# Fitting a nanobody to the endodeoxyribonuclease RusA

On the crossover junction endodeoxyribonuclease RusA, the starting nanobody covers a surface where nonpolar loop residues lie among exposed backbone groups, acidic side chains and the end of a helix. Both the complexes and the binding outcomes described here are computer predictions, not measurements.

Target sequence: MVKIILDAEIPLSPPSVNTYWRANGNRRFITPKGVKFKKDMGYWVKPVMSDKRLKCELTLHFATKRKADIDNFTKAIFDSLVQNGLCVDDEQFDELHIKRGEVIKGGLIKIRVIEI

Starting nanobody: EVQVVESGGGLVQPGGSLRLSCAASGFSSGYIIRSMAWYRQAPGNQHERVAIINRNGVTYYRDSVKGRFTISRDNAKNTGYLQMNSLKSEDTAVYYCATYIKDPYTDSPGKDYWGQGTQVTVSS

Predicted structure:
Amino acid sequence: MVKIILDAEIPLSPPSVNTYWRANGNRRFITPKGVKFKKDMGYWVKPVMSDKRLKCELTLHFATKRKADIDNFTKAIFDSLVQNGLCVDDEQFDELHIKRGEVIKGGLIKIRVIEI
Amino acid sequence: EVQVVESGGGLVQPGGSLRLSCAASGFSSGYIIRSMAWYRQAPGNQHERVAIINRNGVTYYRDSVKGRFTISRDNAKNTGYLQMNSLKSEDTAVYYCATYIKDPYTDSPGKDYWGQGTQVTVSS
Repeated sequence: MVKIILDAEIPLSPPSVNTYWRANGNRRFITPKGVKFKKDMGYWVKPVMSDKRLKCELTLHFATKRKADIDNFTKAIFDSLVQNGLCVDDEQFDELHIKRGEVIKGGLIKIRVIEI
Repeated sequence: EVQVVESGGGLVQPGGSLRLSCAASGFSSGYIIRSMAWYRQAPGNQHERVAIINRNGVTYYRDSVKGRFTISRDNAKNTGYLQMNSLKSEDTAVYYCATYIKDPYTDSPGKDYWGQGTQVTVSS
């Protein structure tokens, strides 16, 4: 009934949407930091290409105590999941539960993705 | 009205090759095909996904066809392809193309569109 397709504590600091993409006119493209984040996420992501509706449970552990809007990091995480083939399309995410965790040196992404 | 049409099926001997095509049409030029997939169904079996390619070009294959089948797409032609090499009798099935198409100007979910299927028969 419930199938978990990703359940990991990933020792990466996610880029914000403004760090992951750069605009040039009406076009957006992934920055070098974004490319690196996407590549590093690939170590943790099995490319199962799920086409089911998805729920994401996400805890963000920032590397510092700086104030950050936690929703600014969701798009980069979802794009990295799609680009690494966890799922077909980020439109599949129907539910997102996100919270801020304690500060962890180097950052940490606690993530669980569930087929619903 | 959206139409998905498969072609390229046929009869082939074991070890042979076929290239299936999937042409999608009947939607406005602003719509986007977000993914294309090939499914197959042999008599008495359920549908199984054989290969899928998303809008970013990421591909995924069923284990039984890895190394033998290659999925690709040509976005300019709204057409997907399945190159099937080293065919085996177990590959005999009706092959269906499924496309996930979204209107980028609405918040509505996209829709899956299926073709009528094309028969692939691998027999000596």

Residues are numbered sequentially along each chain, not by an antibody scheme. Every mutation is in the binder, and each variant is built on and compared with the reference, the best design so far.

## 1. R55Y and V58T

Q: In the binder's CDR2, R55 forms salt bridges with target D89 and D90, while V58 rests against target M49 and Q83. Do R55Y and V58T do anything to binding?

A: Yes, they are predicted to weaken it. The variant has no reliable modelled position. Lost charge pairing or a more polar residue at 58 could be responsible.

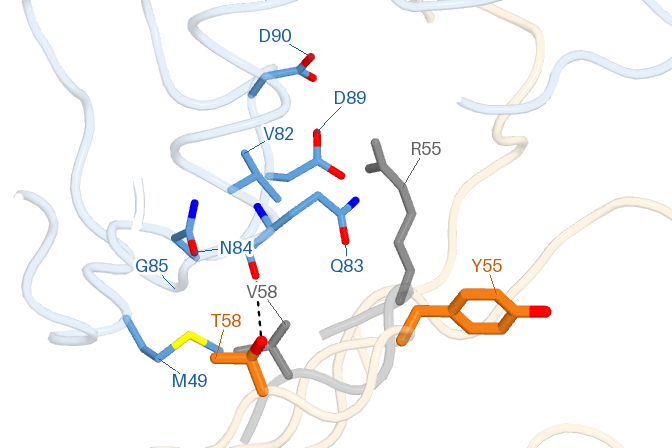
R55Y and V58T near target M49, Q83, D89 and D90, with old side chains gray, new ones orange and target residues blue. Here and below, any dashes link polar atoms that lie close in one sampled model; some don't hold up in repeat predictions, and the text doesn't count them.

## 2. Y100T

Q: Y100 in CDR3 hydrogen-bonds to target E91. In what direction, if any, does Y100T move binding?

A: Downward, in the prediction. No dependable complex emerges, so contacts cannot explain the loss. Threonine's branching next to the backbone may suit this position poorly.

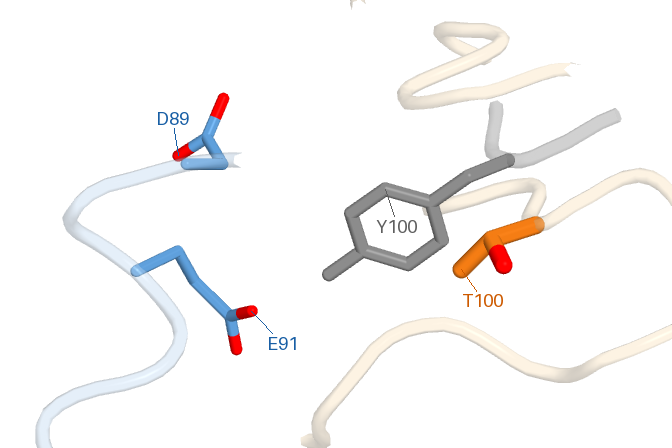
Y100T beside target D89 and E91.

## 3. Y100N

Q: Y100N replaces the same partner of target E91 with a small amide. Would you keep this variant or drop it?

A: Either way, as predicted binding hardly shifts; the reference stays. Binder N100 finds no lasting partner, while binder R34 gains contact with target E91 and binder I52 leaves target V88. The tyrosine's hydrogen bond therefore seems dispensable.

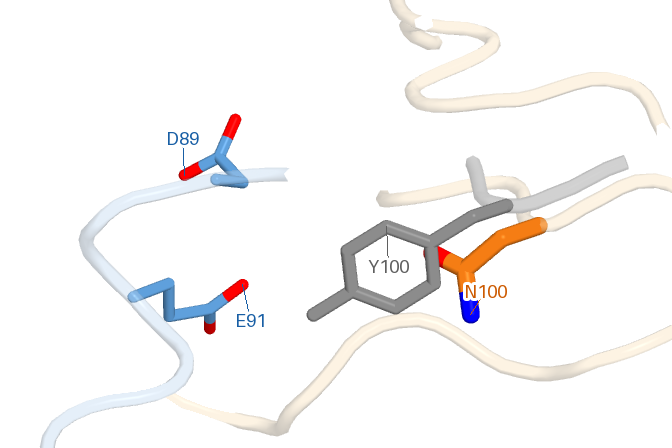
Y100N beside target D89 and E91.

## 4. V58I and P109S

Q: Binder V58 lies against target M49 and Q83, and P109 in CDR3 only grazes target E91. Do V58I and P109S leave binding unchanged?

A: No, computed binding goes down. The variant's placement is uncertain. One mutation adds bulk and the other may loosen CDR3, but their effects cannot be separated.

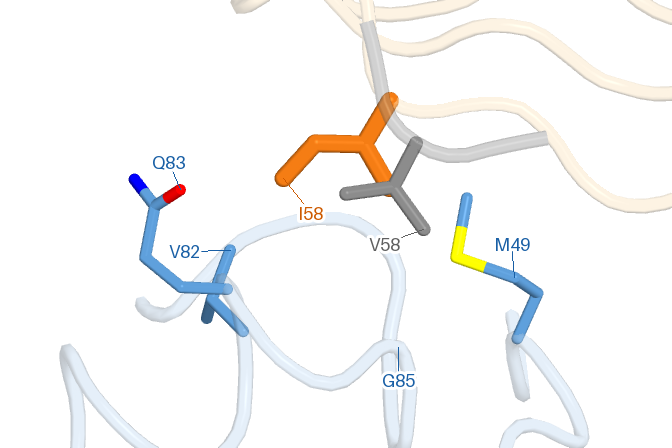
V58I near target M49, V82, Q83 and G85.

## 5. Y60N

Q: Y60 in CDR2 lies across target P47, V48 and M49. Is binding increased, decreased or unchanged by Y60N?

A: Greatly increased, in the prediction, and this variant becomes the reference. N60 still touches target V48 and M49 and now hydrogen-bonds to the backbone of target P47.

The nanobody shifts, so its N54 and N56 bond to the backbone of target Q83, and N56 also to that side chain. Binder I52, V58 and Y100 lose their contacts with target V88, Q83 and E91, respectively. The smaller amide probably lets CDR2 settle where it can reach exposed backbone.

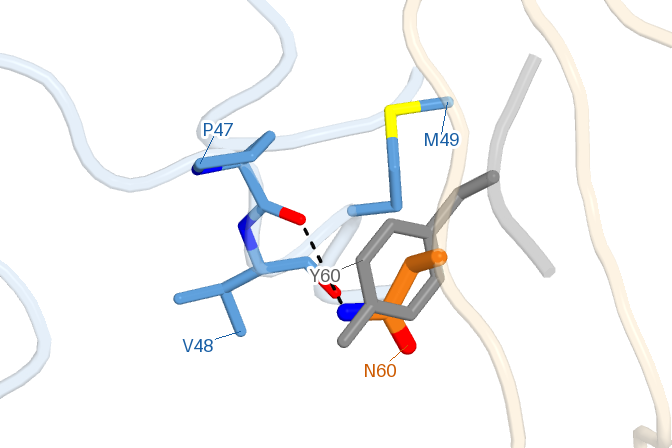
Y60N against target P47, V48 and M49.

## 6. D107Q

Q: In the new reference, D107 in CDR3 forms salt bridges with target R28 and K75. By your best estimate, does D107Q strengthen, weaken or preserve binding?

A: It weakens predicted binding sharply. Q107 holds no stable contact and the nanobody moves. Its N54 and N56 lose the backbone of target Q83, although its Y100 regains target E91. The negative charge appears to anchor an orientation that also serves CDR2.

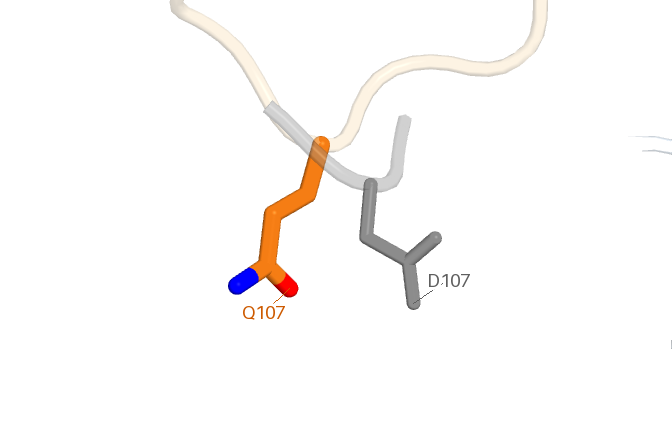
D107Q, with the old binder laid onto the new pose.

## 7. S35T and V58I

Q: S35 in CDR1 just brushes target V88, and binder V58 now sits against target P47 and N84. Do S35T and V58I affect binding at all?

A: Yes, they strengthen modelled binding, and both are carried forward. T35 packs against target V88, while I58 keeps the valine's partners. Each adds a carbon and may fill a small gap, though neither can take the credit alone.

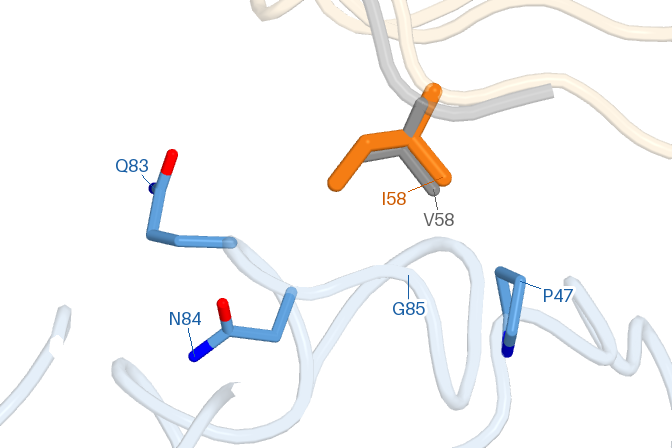
V58I near target P47, Q83, N84 and G85.

## 8. K102H and Y105F

Q: In CDR3, K102 forms a salt bridge with target D89, and Y105 hydrogen-bonds to target R27 while resting on R27 and F29. Which way, if any, do K102H and Y105F move binding?

A: Steeply downward, by prediction. No trustworthy arrangement is found. Histidine is mostly uncharged and phenylalanine lacks the hydroxyl, so either could remove a useful polar interaction.

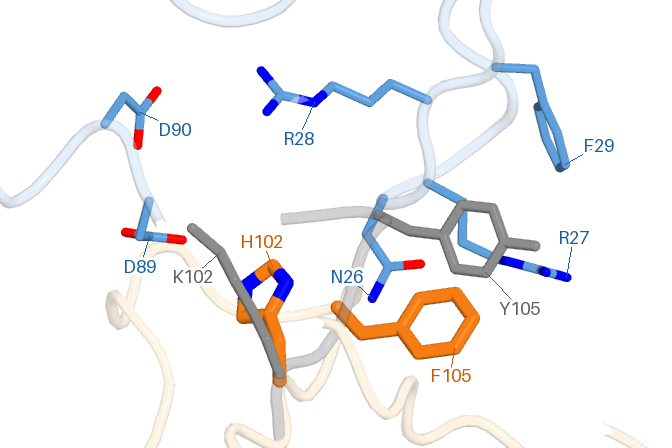
K102H and Y105F, laid onto the earlier pose, near target R27, F29, D89 and D90.

## 9. D103S

Q: D103 in CDR3 has no regular partner on the target. Would you keep the D103S variant or drop it?

A: Either would do, since computed binding is about the same, and the reference stands. Serine finds no partner either, suggesting that this charge contributes little.

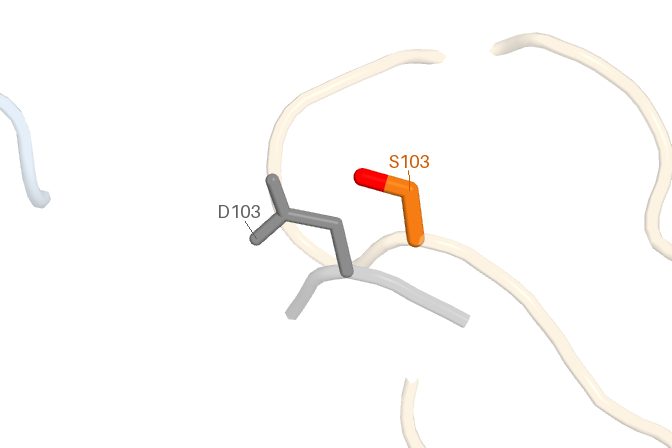
D103S, with no target residue near enough to draw.

## 10. I58G and Y100R

Q: Binder I58 touches target P47 and N84, while binder Y100 now leans on target D89 and hydrogen-bonds to it. Do I58G and Y100R leave binding unchanged?

A: No, predicted binding falls a long way. The complex cannot be modelled with confidence. Arginine might seem suited to an acidic neighbour, but any benefit may be outweighed by losing the ring or the side chain at 58.

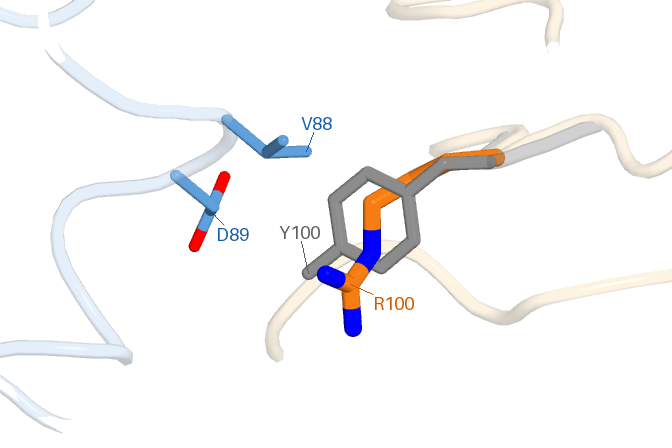
Y100R, laid onto the earlier pose, beside target V88 and D89.

## 11. Y100Q and Y105V

Q: Binder Y100 engages target D89, and binder Y105 engages target R27 and F29. How would you classify binding after Y100Q and Y105V: increased, decreased or unchanged?

A: Decreased, in the model. Q100 only skims target V88 and D89, V105 makes no persistent contact, and binder K102 loses its salt bridge to target D89. The smaller side chains probably cannot cover what the rings do.

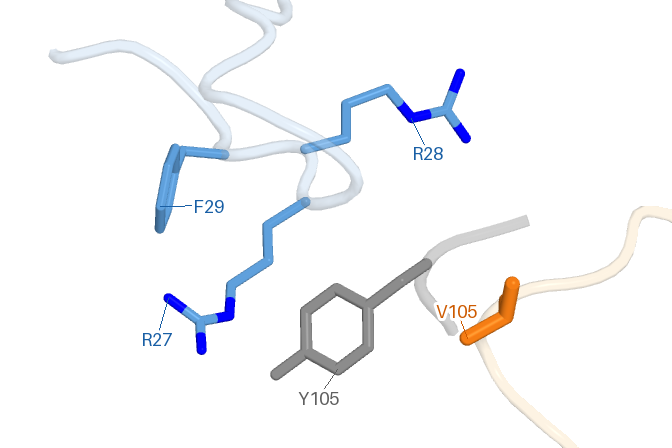
Y105V near target R27, R28 and F29.

## 12. N60I

Q: Binder N60 bonds to the backbone of target P47 and touches target V48 and M49. Would you estimate that N60I strengthens, weakens or preserves binding?

A: It is predicted to weaken it greatly. Isoleucine touches all three residues, but its side chain cannot hydrogen-bond. The binder's framework R49 also loses its salt bridge to target D51. Nonpolar contact alone seems insufficient at position 60.

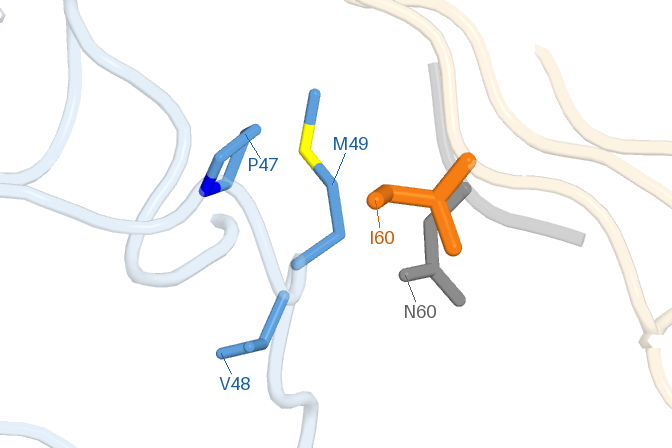
N60I against target P47, V48 and M49.

## 13. I58V and N60Y

Q: Binder I58 meets target P47 and N84, and binder N60 holds the target loop from P47 to M49. Do I58V and N60Y, which restore the starting residues, do anything to binding?

A: Yes, expected binding becomes much weaker. No clear placement emerges. Given variant 5, the tyrosine is the likelier cause, although valine may contribute.

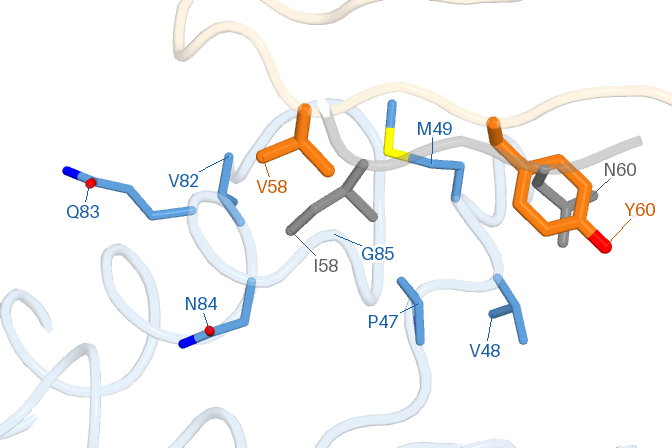
I58V and N60Y near target P47, V48, M49 and N84.

## 14. N54I and Y100F

Q: N54 in CDR2 hydrogen-bonds to the backbone of target Q83, and binder Y100 to target D89. In what direction, if any, do N54I and Y100F move binding?

A: Far downward, as computed. I54 rests on target M49 and F100 on target D89, without either hydrogen bond. Binder N56 also loses a bond to target Q83, and binder K102 its salt bridge to target D89. These polar contacts may support one another.

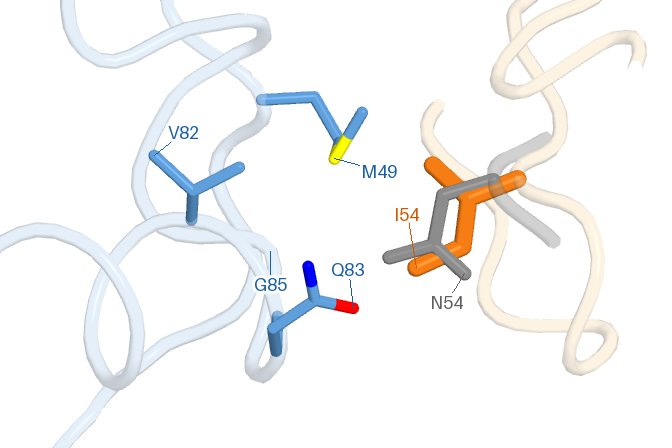
N54I near target M49, V82, Q83 and G85.

## 15. R55Y and D103S

Q: In this reference, neither binder R55 nor binder D103 consistently touches the target. Would you keep or drop a variant with R55Y and D103S?

A: Keep it; predicted binding improves, and it becomes the reference. Neither new residue makes a lasting contact, so the contacts leave the gain unexplained. D103S alone is neutral, which points to R55Y or the combination. Unlike in variant 1, the arginine here has no salt bridges to lose.

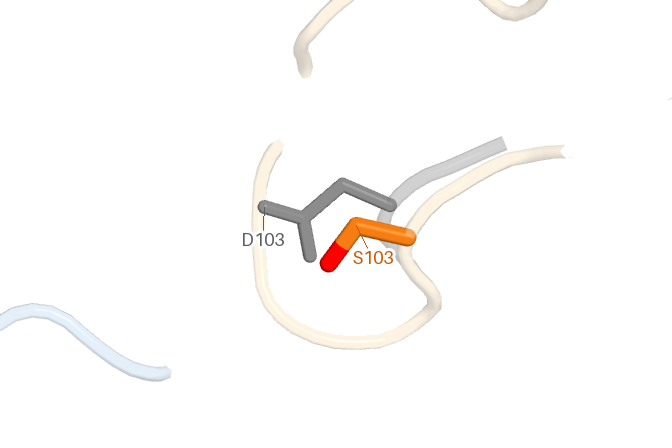
D103S, with no target residue within drawing range.

## 16. T35S and P104R

Q: Binder T35 packs against target V88, and P104 in CDR3 lightly touches target R28. Do T35S and P104R leave binding as it is?

A: No, modelled binding goes down. S35 scarcely reaches target V88, and R104 has no stable partner. Binder Y105 loses its backbone bond with target R28 and its contact with target F29. Threonine's methyl group, proline's hold on the loop shape, or both may matter.

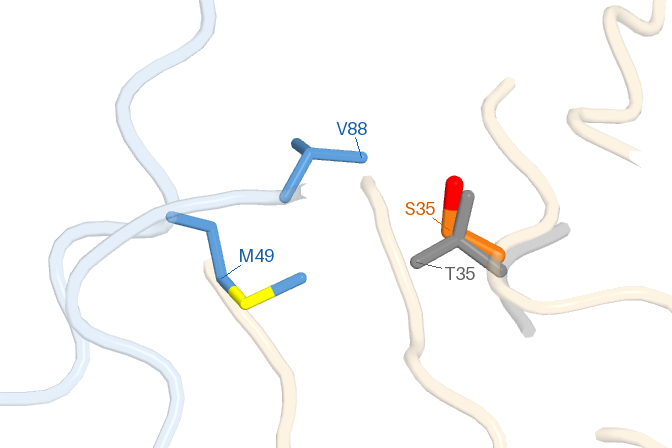
T35S near target M49 and V88.

## 17. R34L and N60M

Q: R34 in CDR1 forms a salt bridge with target D89, and binder N60 now bonds to the backbones of target P47 and V48. Is binding increased, decreased or unchanged by R34L and N60M?

A: Greatly decreased, by prediction. L34 touches target D89 and M60 touches target V48 and M49, but the polar bonds are gone. Binder Y105 and D107 also lose their bonds to target R28. Packing apparently cannot replace what these mutations remove together.

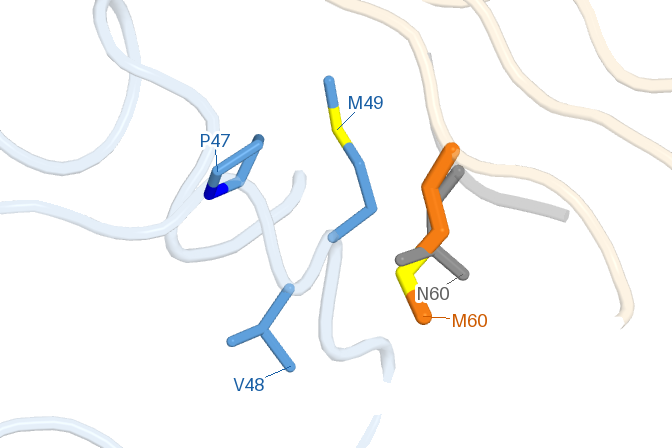
N60M against target P47, V48 and M49.

## 18. N56T

Q: N56 in CDR2 hydrogen-bonds to both the backbone and side chain of target Q83. What is your estimate: does N56T strengthen, weaken or preserve binding?

A: It weakens computed binding severely. T56 hardly reaches target Q83, and binder N54 loses its bond there too. Binder K102 and Y105 lose bonds to target D90 and R28, respectively. Asparagine's longer reach, with both a donor and an acceptor, probably helps seat the whole interface.

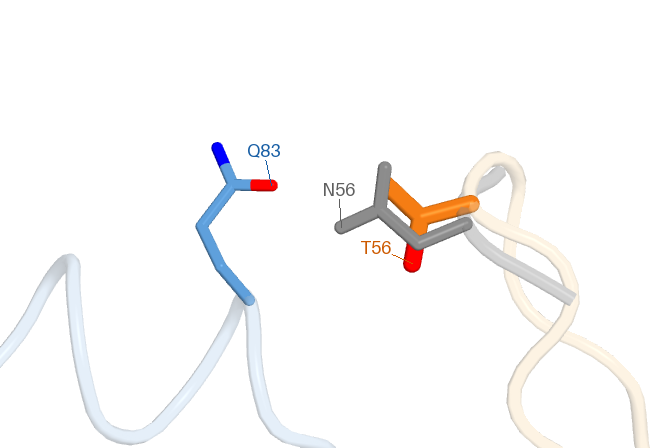
N56T beside target Q83.

## 19. N60W and Y105W

Q: Binder N60 bonds to the backbone at target P47 and V48. Binder Y105 lies on target R27 and F29 and pairs backbone to backbone with target R28. Do N60W and Y105W change binding at all?

A: Yes, predicted binding is far weaker. The variant has no convincing position on the target. Bulk at 60 is a plausible cause, given how tyrosine fares there, but W105 may share the blame.

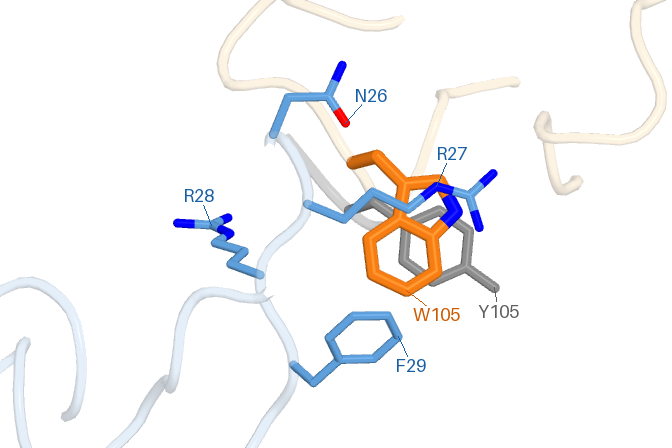
Y105W, laid onto the earlier pose, near target N26, R27, R28 and F29.

## The final design and what RusA asks of a binder

Variant 15 is the best overall, carrying S35T, R55Y, V58I, Y60N and D103S. Its interface is modelled confidently, and its predicted binding is far better than the starting nanobody's.

Final nanobody: EVQVVESGGGLVQPGGSLRLSCAASGFSSGYIIRTMAWYRQAPGNQHERVAIINYNGITNYRDSVKGRFTISRDNAKNTGYLQMNSLKSEDTAVYYCATYIKSPYTDSPGKDYWGQGTQVTVSS

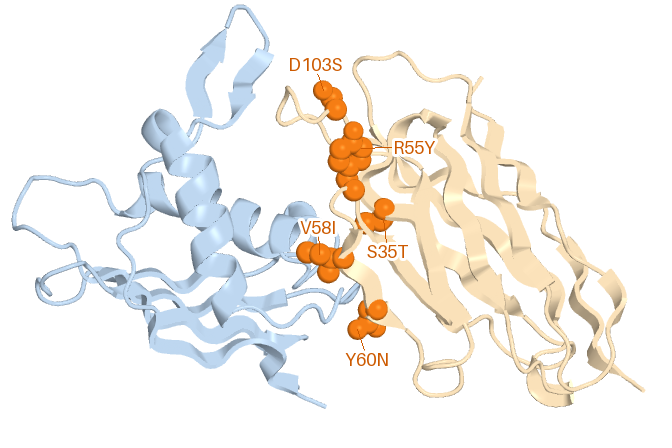
The whole final complex, with the target pale blue, the binder pale orange and side chains that differ from the start as orange spheres.

The predictions favor small amides in CDR2 that bond to exposed backbone: N60 for target P47 and V48, and N56, alongside N54, for target Q83. They also favor a negative charge at binder 107, facing target R28 and K75. Single mutations support positions 56, 60 and 107 most directly.

Evidence elsewhere comes mostly from paired mutations. It favors modest branched side chains at binder 35 and 58, against target V88 and target P47 and N84, respectively. It also favors positive charges at binder 34 and 102 near target D89 and D90, and tyrosines at binder 100 and 105, the first on target D89 and the second on target R27 and F29. Binder positions 55 and 103 tolerate change in this orientation.

The changes to avoid, by these predictions, are neutralizing binder D107, shortening binder N56, and placing a bulky or purely nonpolar residue at binder 60. Even where the target's side chains are nonpolar, the favored binder also hydrogen-bonds to the backbone beneath them.